Designing a minibinder for an ImmA/IrrE family metallo-endopeptidase

The target is an ImmA/IrrE family metallo-endopeptidase from Lactobacillales.

Target sequence: TFTRTYNALVEICPVPVTVTSIASGANGYYDPTKKEIVLQQHLGEVMTLKVLLHEMTHAMLHPDSQAIFGDDVYSRQEFEAESVAYIVSRHLGLDTSSYSFGYLSSWTKQGEKLEEFTQSLETITKEARTLIEKADHTLSIEKGIQLPQNKFEERLLNAKKKETEVGKSQSNEHK

Starting minibinder: MSILRIIKLQIGKATLYFYVKQEGDEFTVEDIEIYGEVEDDDVDFIEDLFGIMLAFGFKFSPKSIKKLKELKKKFKESLQ

In silico complex, binder last:
């Protein structure tokens, strides 16, 4: 459920998380000076989790970043955060149809090299797997869920995850 | 002028090689090789990475698409 998932992510998150009214209208942000995440109130459950995942990725991968909109570094960092949030959201069974990857378009049109893209994929892969492992562990402890004891149970759980996620490839076709 | 590139990714116990042809600003995955043990969780993760590469603008050759479909089919059959 939302509350259980939200609490698990906050537990994993390396910085404090506050939900409040953000005057600018932003959905959330990570503040590299204060080392905190602020989430906009009343976003709805799925959007709140997606924004938290995005911002906590910044806290983990870009904790001291001073990059600003318009920089190649900013665009690459947004690509990394959005990609990690997308992968973990799909793992958690969240609706990912609203993911937009608009930062990818901006980054690629400013001449980013394939080597830099490859480095970002490696970073994304490692971070997403780390977050998934931590989330699964925290969620299993909070519920007292017995982890699979044998290969059959493990395959059954993975099949259920796959069925939840199979229809989400269209989520990359945003407006 | 085309340039051949290789993207190497470690996913769990499996190593993926994407053989990429670059023509200007266009990237095409011409082939994919997978070495090592691919686990059930890795299949879903690999599919998500392909989605991200598609969003980035990569194209996938028919050969690459076939290999992805075969990987997914193999795991569907193993659940029976």
């Amino acid at each position: 459920t939302f509350t259980r998932t939200y609490n698990a992510l906050v537990e994993i998150c390396p910085v404090p998380v506050t939900v409040t009214s953000i005057a600018s209208g932003a959905n959330g942000y990570y503040d590299p000076t204060k080392k905190e995440i602020v989430l906009q109130q009343h976003l709805g459950e799925v959007m709140t989790l997606k924004v938290l995942l995005h911002e906590m990725t910044h806290a983990m991968l870009h904790p001291d970043s001073q990059a600003i909109f318009g920089d190649d570094v900013y665009s690459r960092q947004e690509f990394e955060a959005e990609s990690v949030a997308y992968i973990v959201s799909r793992h958690l069974g969240l609706d990912t149809s609203s993911y937009s990857f608009g930062y990818l378009s901006s980054w690629t049109k400013q001449g980013e090299k394939l080597e830099e893209f490859t480095q970002s994929l490696e970073t994304i892969t490692k971070e997403a797997r780390t977050l998934i492992e931590k989330a699964d562990h925290t969620l299993s402890i909070e519920k007292g869920i017995q982890l699979p004891q044998n290969k059959f149970e493990e395959r059954l759980l993975n099949a259920k995850k796959k069925e939840t996620e199979v229809g989400k490839s269209q989520s990359n076709e945003h407006k | 002028m085309s340039i051949l590139r290789i993207i190497k990714l470690q996913i769990g116990k499996a190593t993926l090689y994407f053989y990429v042809k670059q023509e200007g600003d266009e990237f095409t995955v011409e082939d994919i090789e997978i070495y090592g043990e691919v686990e059930d969780d890795d299949v879903d993760f690999i599919e998500d990475l392909f989605g991200i590469m598609l969003a980035f603008g990569f194209k996938f050759s028919p050969k690459s698409i076939k290999k992805l479909k075969e990987l997914k089919k193999k795991f569907k059959e193993s659940l029976q």

All structures and changes in binding described here are computed predictions, with no measurement to confirm them.

Round 1. The binder takes E23->D + A55->K. E23, on its second strand, has no steady contact with the target, while A55, on its first helix, rests against target F101. The modelled interface improves, and this design becomes the template, the base for further mutations. D23 also makes no steady contact, but K55 reaches target Y86 as well as F101, and the binder shifts so that its I11 meets target T125. Lysine's long stem can lie against aromatic rings, making it the likelier contributor, though neither mutation is tested alone.

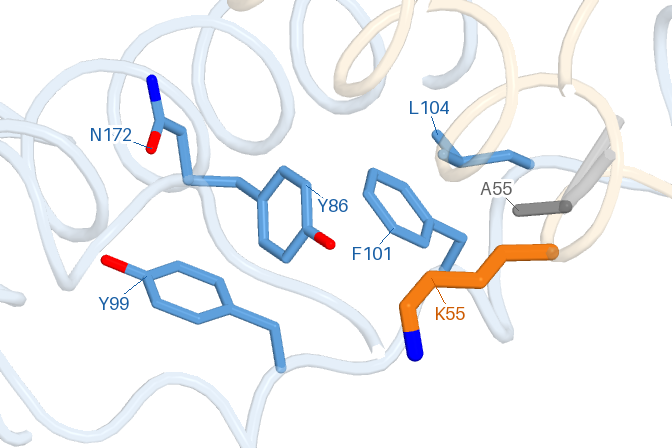
A55->K near target Y86 and F101, with the old side chain in gray, the new one in orange and target residues in blue. Only one of the repeated predictions is pictured each time, with dashes for its possible hydrogen bonds; the description keeps to bonds found in a majority of the models.

Round 2. L49->F enlarges a leucine on the first helix that only grazes target L121 and T125. This is expected to hurt, so the template stays. F49 packs against L121, but binder I11 loses T125. A rigid ring may need more room than this spot offers.

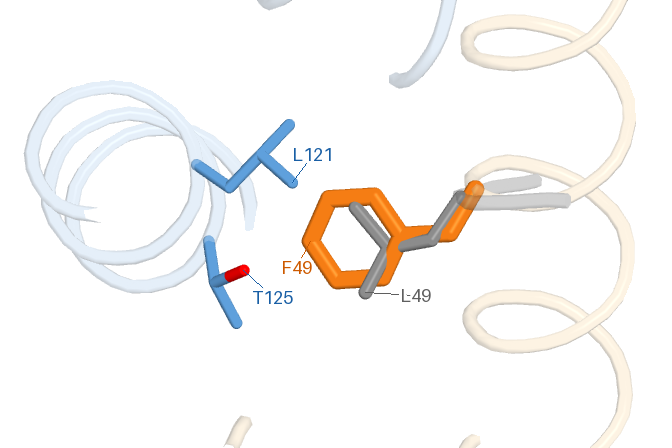
L49->F beside target L121 and T125.

Round 3. Next comes I7->L + K72->D. Binder I7, on the first strand, lies against target F117 and T118, while K72, on the second helix, has no steady partner. The modelled interface holds level, and neither mutation is kept. L7 contacts target L114 instead, and D72 finds no partner either. The strand seems to trade one hydrophobic contact for another.

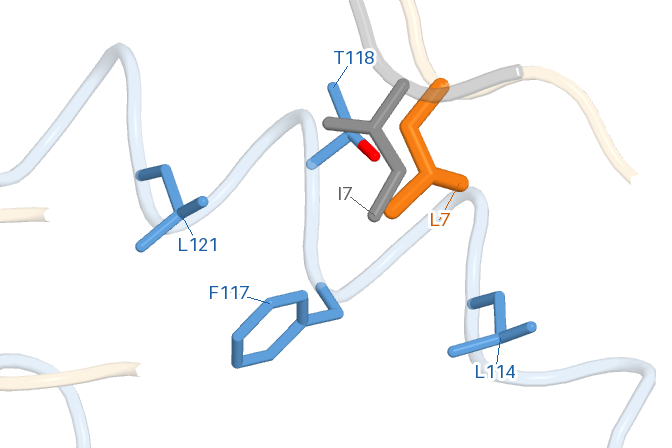
I7->L with target L114, F117, T118 and L121.

Round 4. D44->Q removes a charge from a first-helix position with no steady target contact. Little change in binding is expected, and the template keeps its aspartate. Q44 merely brushes target R90, probably too lightly to matter.

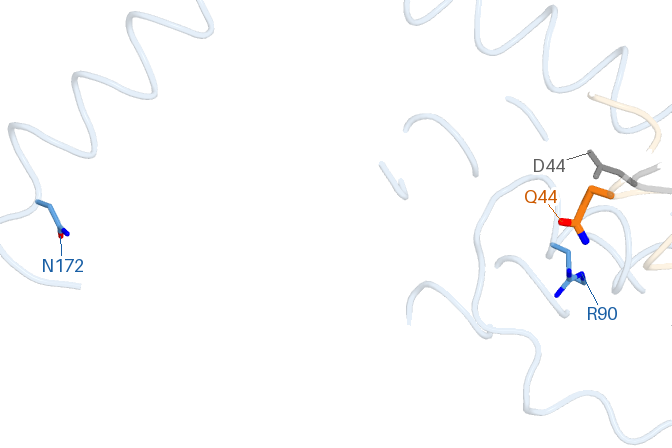
D44->Q near target R90 and N172.

Round 5. G51->V adds a side chain on the first helix, where glycine makes no steady contact. The mutation is expected to help and joins the template. V51 packs on target Y86, and as the pose adjusts, binder D48 reaches that ring too while K55 leaves it. Binder M53 also gains target L121. Valine probably supplies a nonpolar surface for the tyrosine that glycine cannot offer.

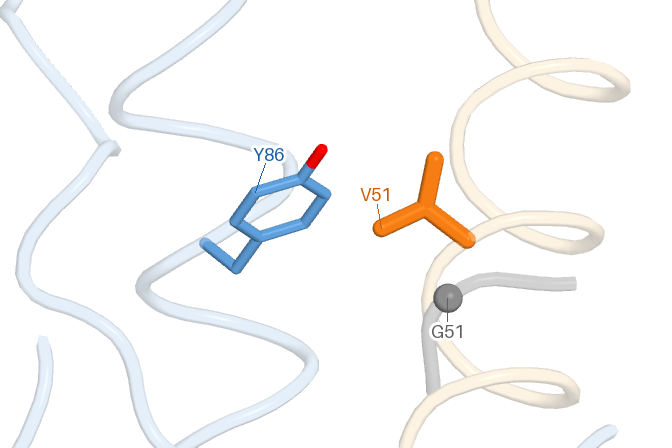
G51->V beside target Y86.

Round 6. L49->Y replaces the leucine that lightly touches target I87, L121 and T125. The modelled interface deteriorates sharply, and L49 stays. Y49 hydrogen-bonds to T125 and the nearby target backbone, but binder L9, F45 and M53 lose their respective contacts with target E122, T125 and L121. As with phenylalanine, the ring appears to disturb its neighbors, a cost the new hydrogen bonds do not seem to repay.

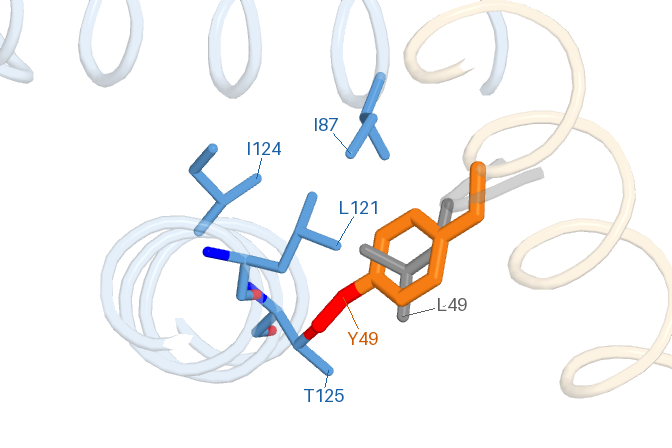
L49->Y among target I87, L121, I124 and T125.

Round 7. F58->M changes a binder loop residue that sits against target L114 and F117. It is expected to make little difference and is not adopted. M58 keeps only F117, and binder F56 loses target F79 and L104. Gains elsewhere may compensate, including a hydrogen bond from binder Q22 to the backbone of target G111.

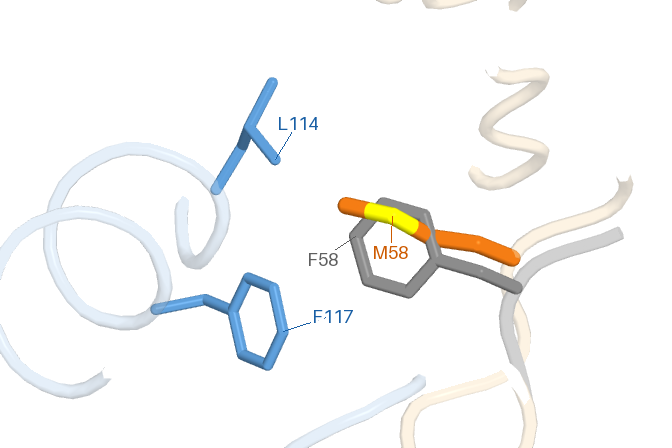
F58->M beside target L114 and F117.

Round 8. The mutations are L9->A + E47->R. Binder L9, on the first strand, packs against target L121 and E122, and E47, on the first helix, forms a salt bridge with target R90. The pair is expected to hurt badly and is discarded. A9 has no steady contact, while R47 puts a positive charge close to R90. Lost packing and charge repulsion are both plausible causes, and this round cannot separate them.

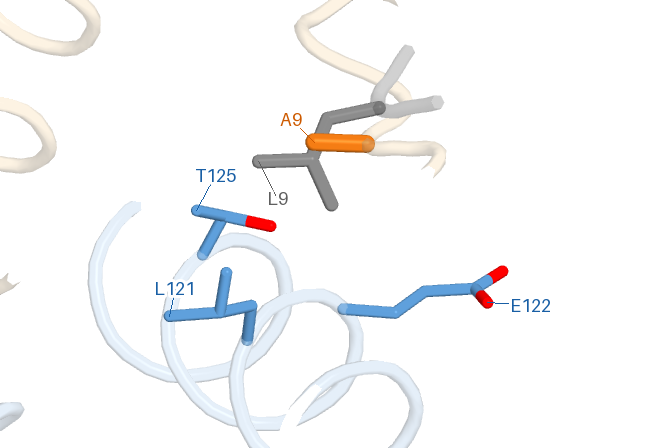
L9->A with target L121, E122 and T125.

Round 9. I11->W puts a large ring on the first strand, where isoleucine just skims target T125 and R129. The modelled interface improves, and W11 enters the template. It spreads across target T125, A128, R129 and I132, taking over A128 and R129 from binder F45. The broad indole seems well suited to covering this stretch of target helix, including the nonpolar stem of the arginine.

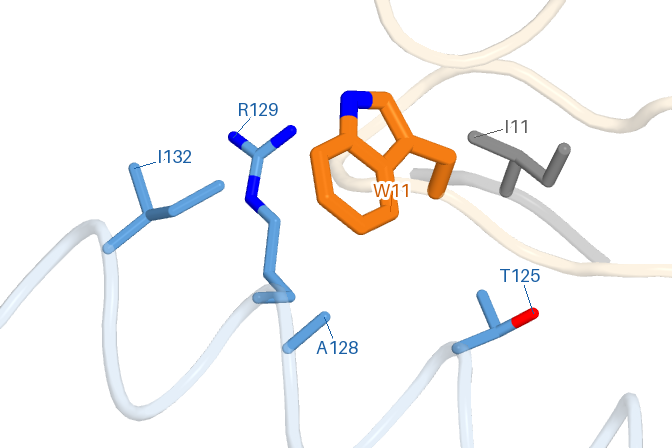
I11->W against target T125, A128, R129 and I132.

Round 10. W11->I + F45->I replaces two binder aromatics: W11, on the patch from target T125 to I132, and F45, on target I87 and T125. Here the modelled interface deteriorates, so both rings stay. I11 reaches only T125, and I45 only R129. Undoing the previous round's gain could explain this, leaving the effect of F45->I uncertain.

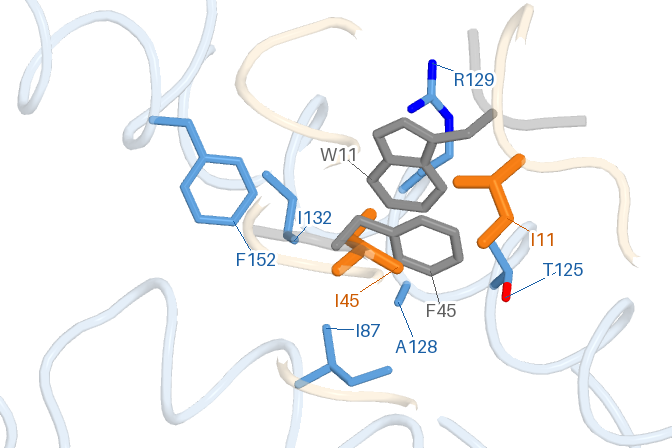
W11->I + F45->I near target I87, T125, A128, R129 and I132.

Round 11. The binder takes V20->Y + I52->S. V20, on the second strand, has only a glancing contact with target L114, whereas I52, on the first helix, nestles among target F79, S83, Y86, I87 and F101. The pair is expected to hurt severely, and the template is unchanged. The variant cannot be placed reliably on the target, so its contacts are unknown. A small polar serine would probably leave that largely hydrophobic pocket unfilled, though the tyrosine may also contribute.

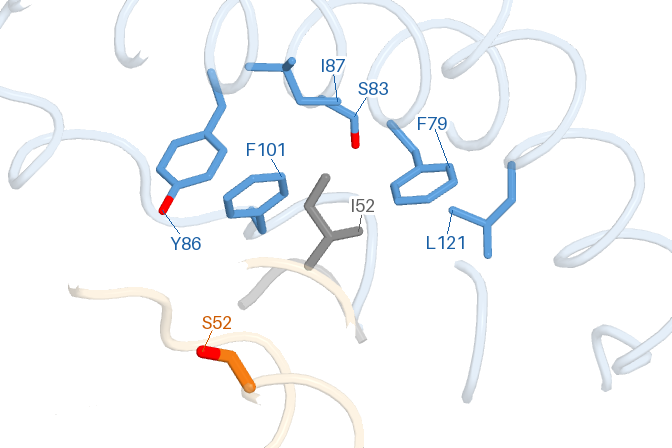
I52->S laid onto the template's pose, among target F79, S83, Y86, I87 and F101.

Round 12. L9->F enlarges the first-strand leucine that lies on target L121 and E122. The modelled interface deteriorates heavily, and the leucine is retained. F9 keeps the same partners, but the binder shifts, and its I7, W11 and F56 lose target L121, A128 and L104, respectively. The ring probably fits too poorly to let the surrounding residues settle.

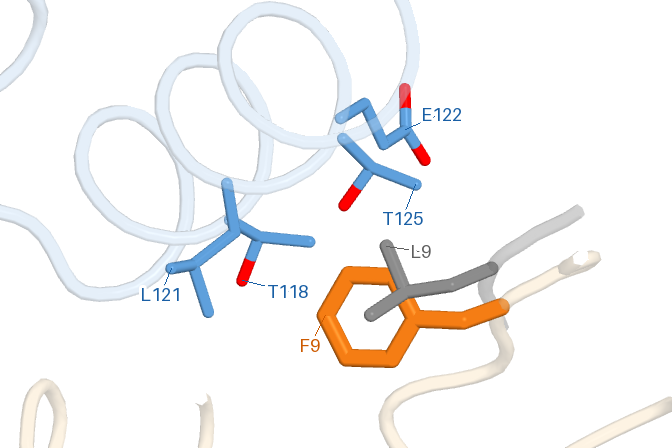
L9->F beside target T118, L121, E122 and T125.

Round 13. D44->P alters the first-helix aspartate, which now grazes target R90. The modelled interface is essentially unchanged, and the proline is not kept. P44 touches R90 just as lightly. Together with the glutamine result, this suggests a peripheral position that tolerates quite different side chains.

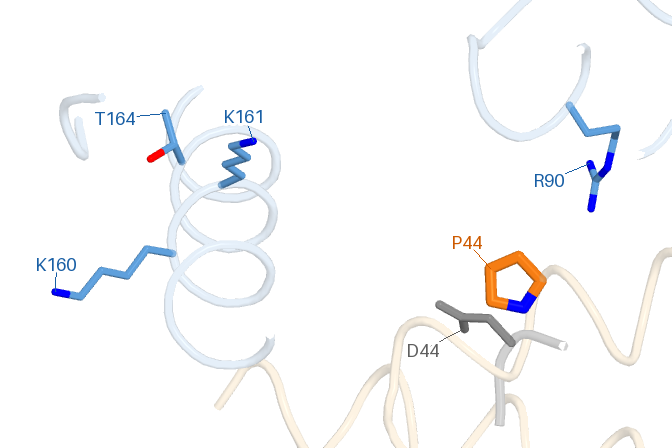
D44->P near target R90.

Round 14. K55->Y swaps the binder lysine resting on target F101 for an aromatic residue. This is expected neither to help nor to hurt, so K55 remains. Y55 packs on the same phenylalanine, suggesting that the contact needs some nonpolar surface more than a positive charge.

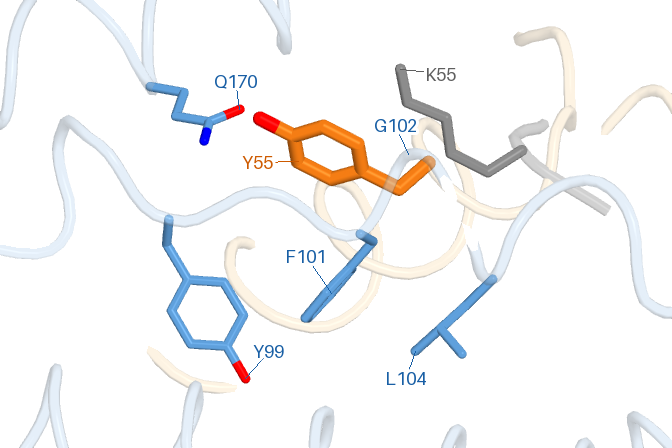
K55->Y near target Y99, F101 and L104.

Round 15. W11->E puts an acid in place of the binder tryptophan covering target T125, A128, R129 and I132. The change is expected to hurt and is dropped. E11 keeps T125 and forms a salt bridge with R129, but gives up A128 and I132. A charge pair, likely exposed to water, seems a poor substitute for broad packing.

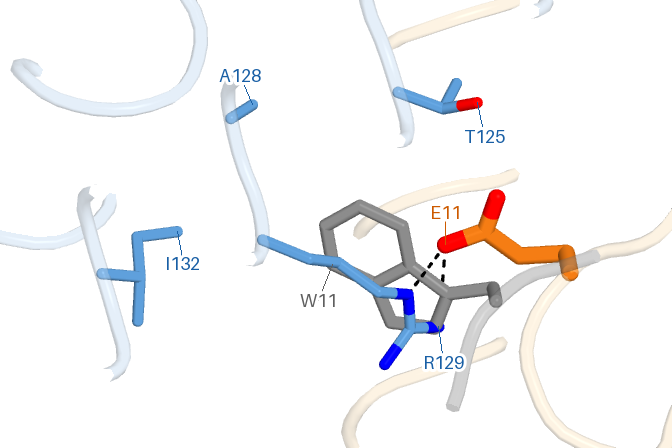
W11->E with target T125, A128, R129 and I132.

Round 16. W11->I + D40->L combines removal of that same tryptophan with a change at binder D40, a first-helix residue with no steady contact in the template. The modelled interface comes out about even, and the template stands. I11 touches only target R129, while L40 finds target F152. Since isoleucine trailed tryptophan in round 9, the new leucine contact may be making up the difference, although D40->L is not tested alone.

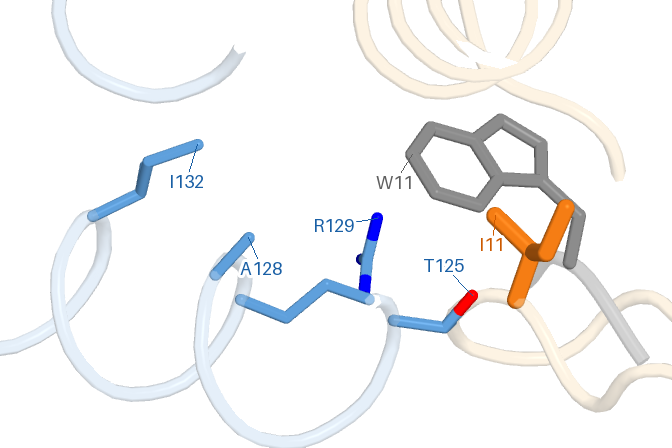
W11->I beside target T125, A128, R129 and I132.

Round 17. I52->A trims the binder isoleucine seated among target F79, S83, Y86, I87 and F101. This is expected to hurt greatly, and I52 stays. As in round 11, no reliable binding pose emerges. This time the mutation stands alone, and alanine is nonpolar and favors helices, so the likely problem is the lost bulk in the pocket.

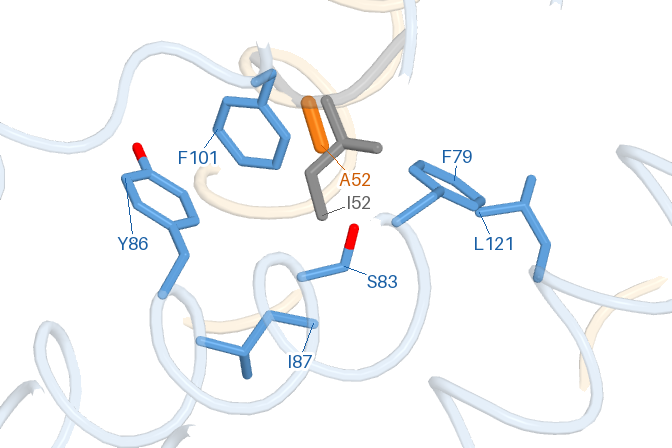
I52->A laid onto the template's pose, among target F79, S83, Y86, I87 and F101.

The best design overall is the template from round 9, carrying E23->D + A55->K + G51->V + I11->W. Its interface is predicted with confidence, and it is expected to bind far better than the starting design.

Final minibinder: MSILRIIKLQWGKATLYFYVKQDGDEFTVEDIEIYGEVEDDDVDFIEDLFVIMLKFGFKFSPKSIKKLKELKKKFKESLQ

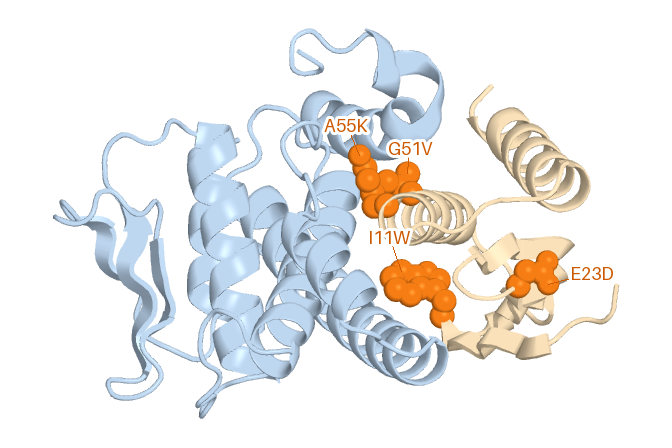
The final complex, with the target in pale blue, the binder in pale orange and the side chains that differ from the start as orange spheres.

For this target, the predictions favor a broad hydrophobic face built from the binder's first helix and first strand. On the helix, they favor isoleucine at 52 to fill the pocket around target F79, Y86 and I87, valine at 51 against Y86, and lysine or tyrosine at 55 against F101. On the strand, they favor leucine at 9 against target L121 and tryptophan at 11 across T125, A128, R129 and I132.

Binder F45, M53, F56 and F58 extend the modelled packing, and binder acids pair with target arginines: D42 with R129, and E47 and D48 with R90. Most of these residues are not tested individually, so their importance is less certain. Positions 44 and 58 tolerate the substitutions tried.

The predictions argue against shrinking binder I52, placing aromatic rings at 9 or 49, and trading the packing of W11 for a salt bridge. They also disfavor shortening L9 while putting a positive charge beside target R90. Added bulk appears useful where it covers open target surface and costly where it disturbs neighbors that already fit.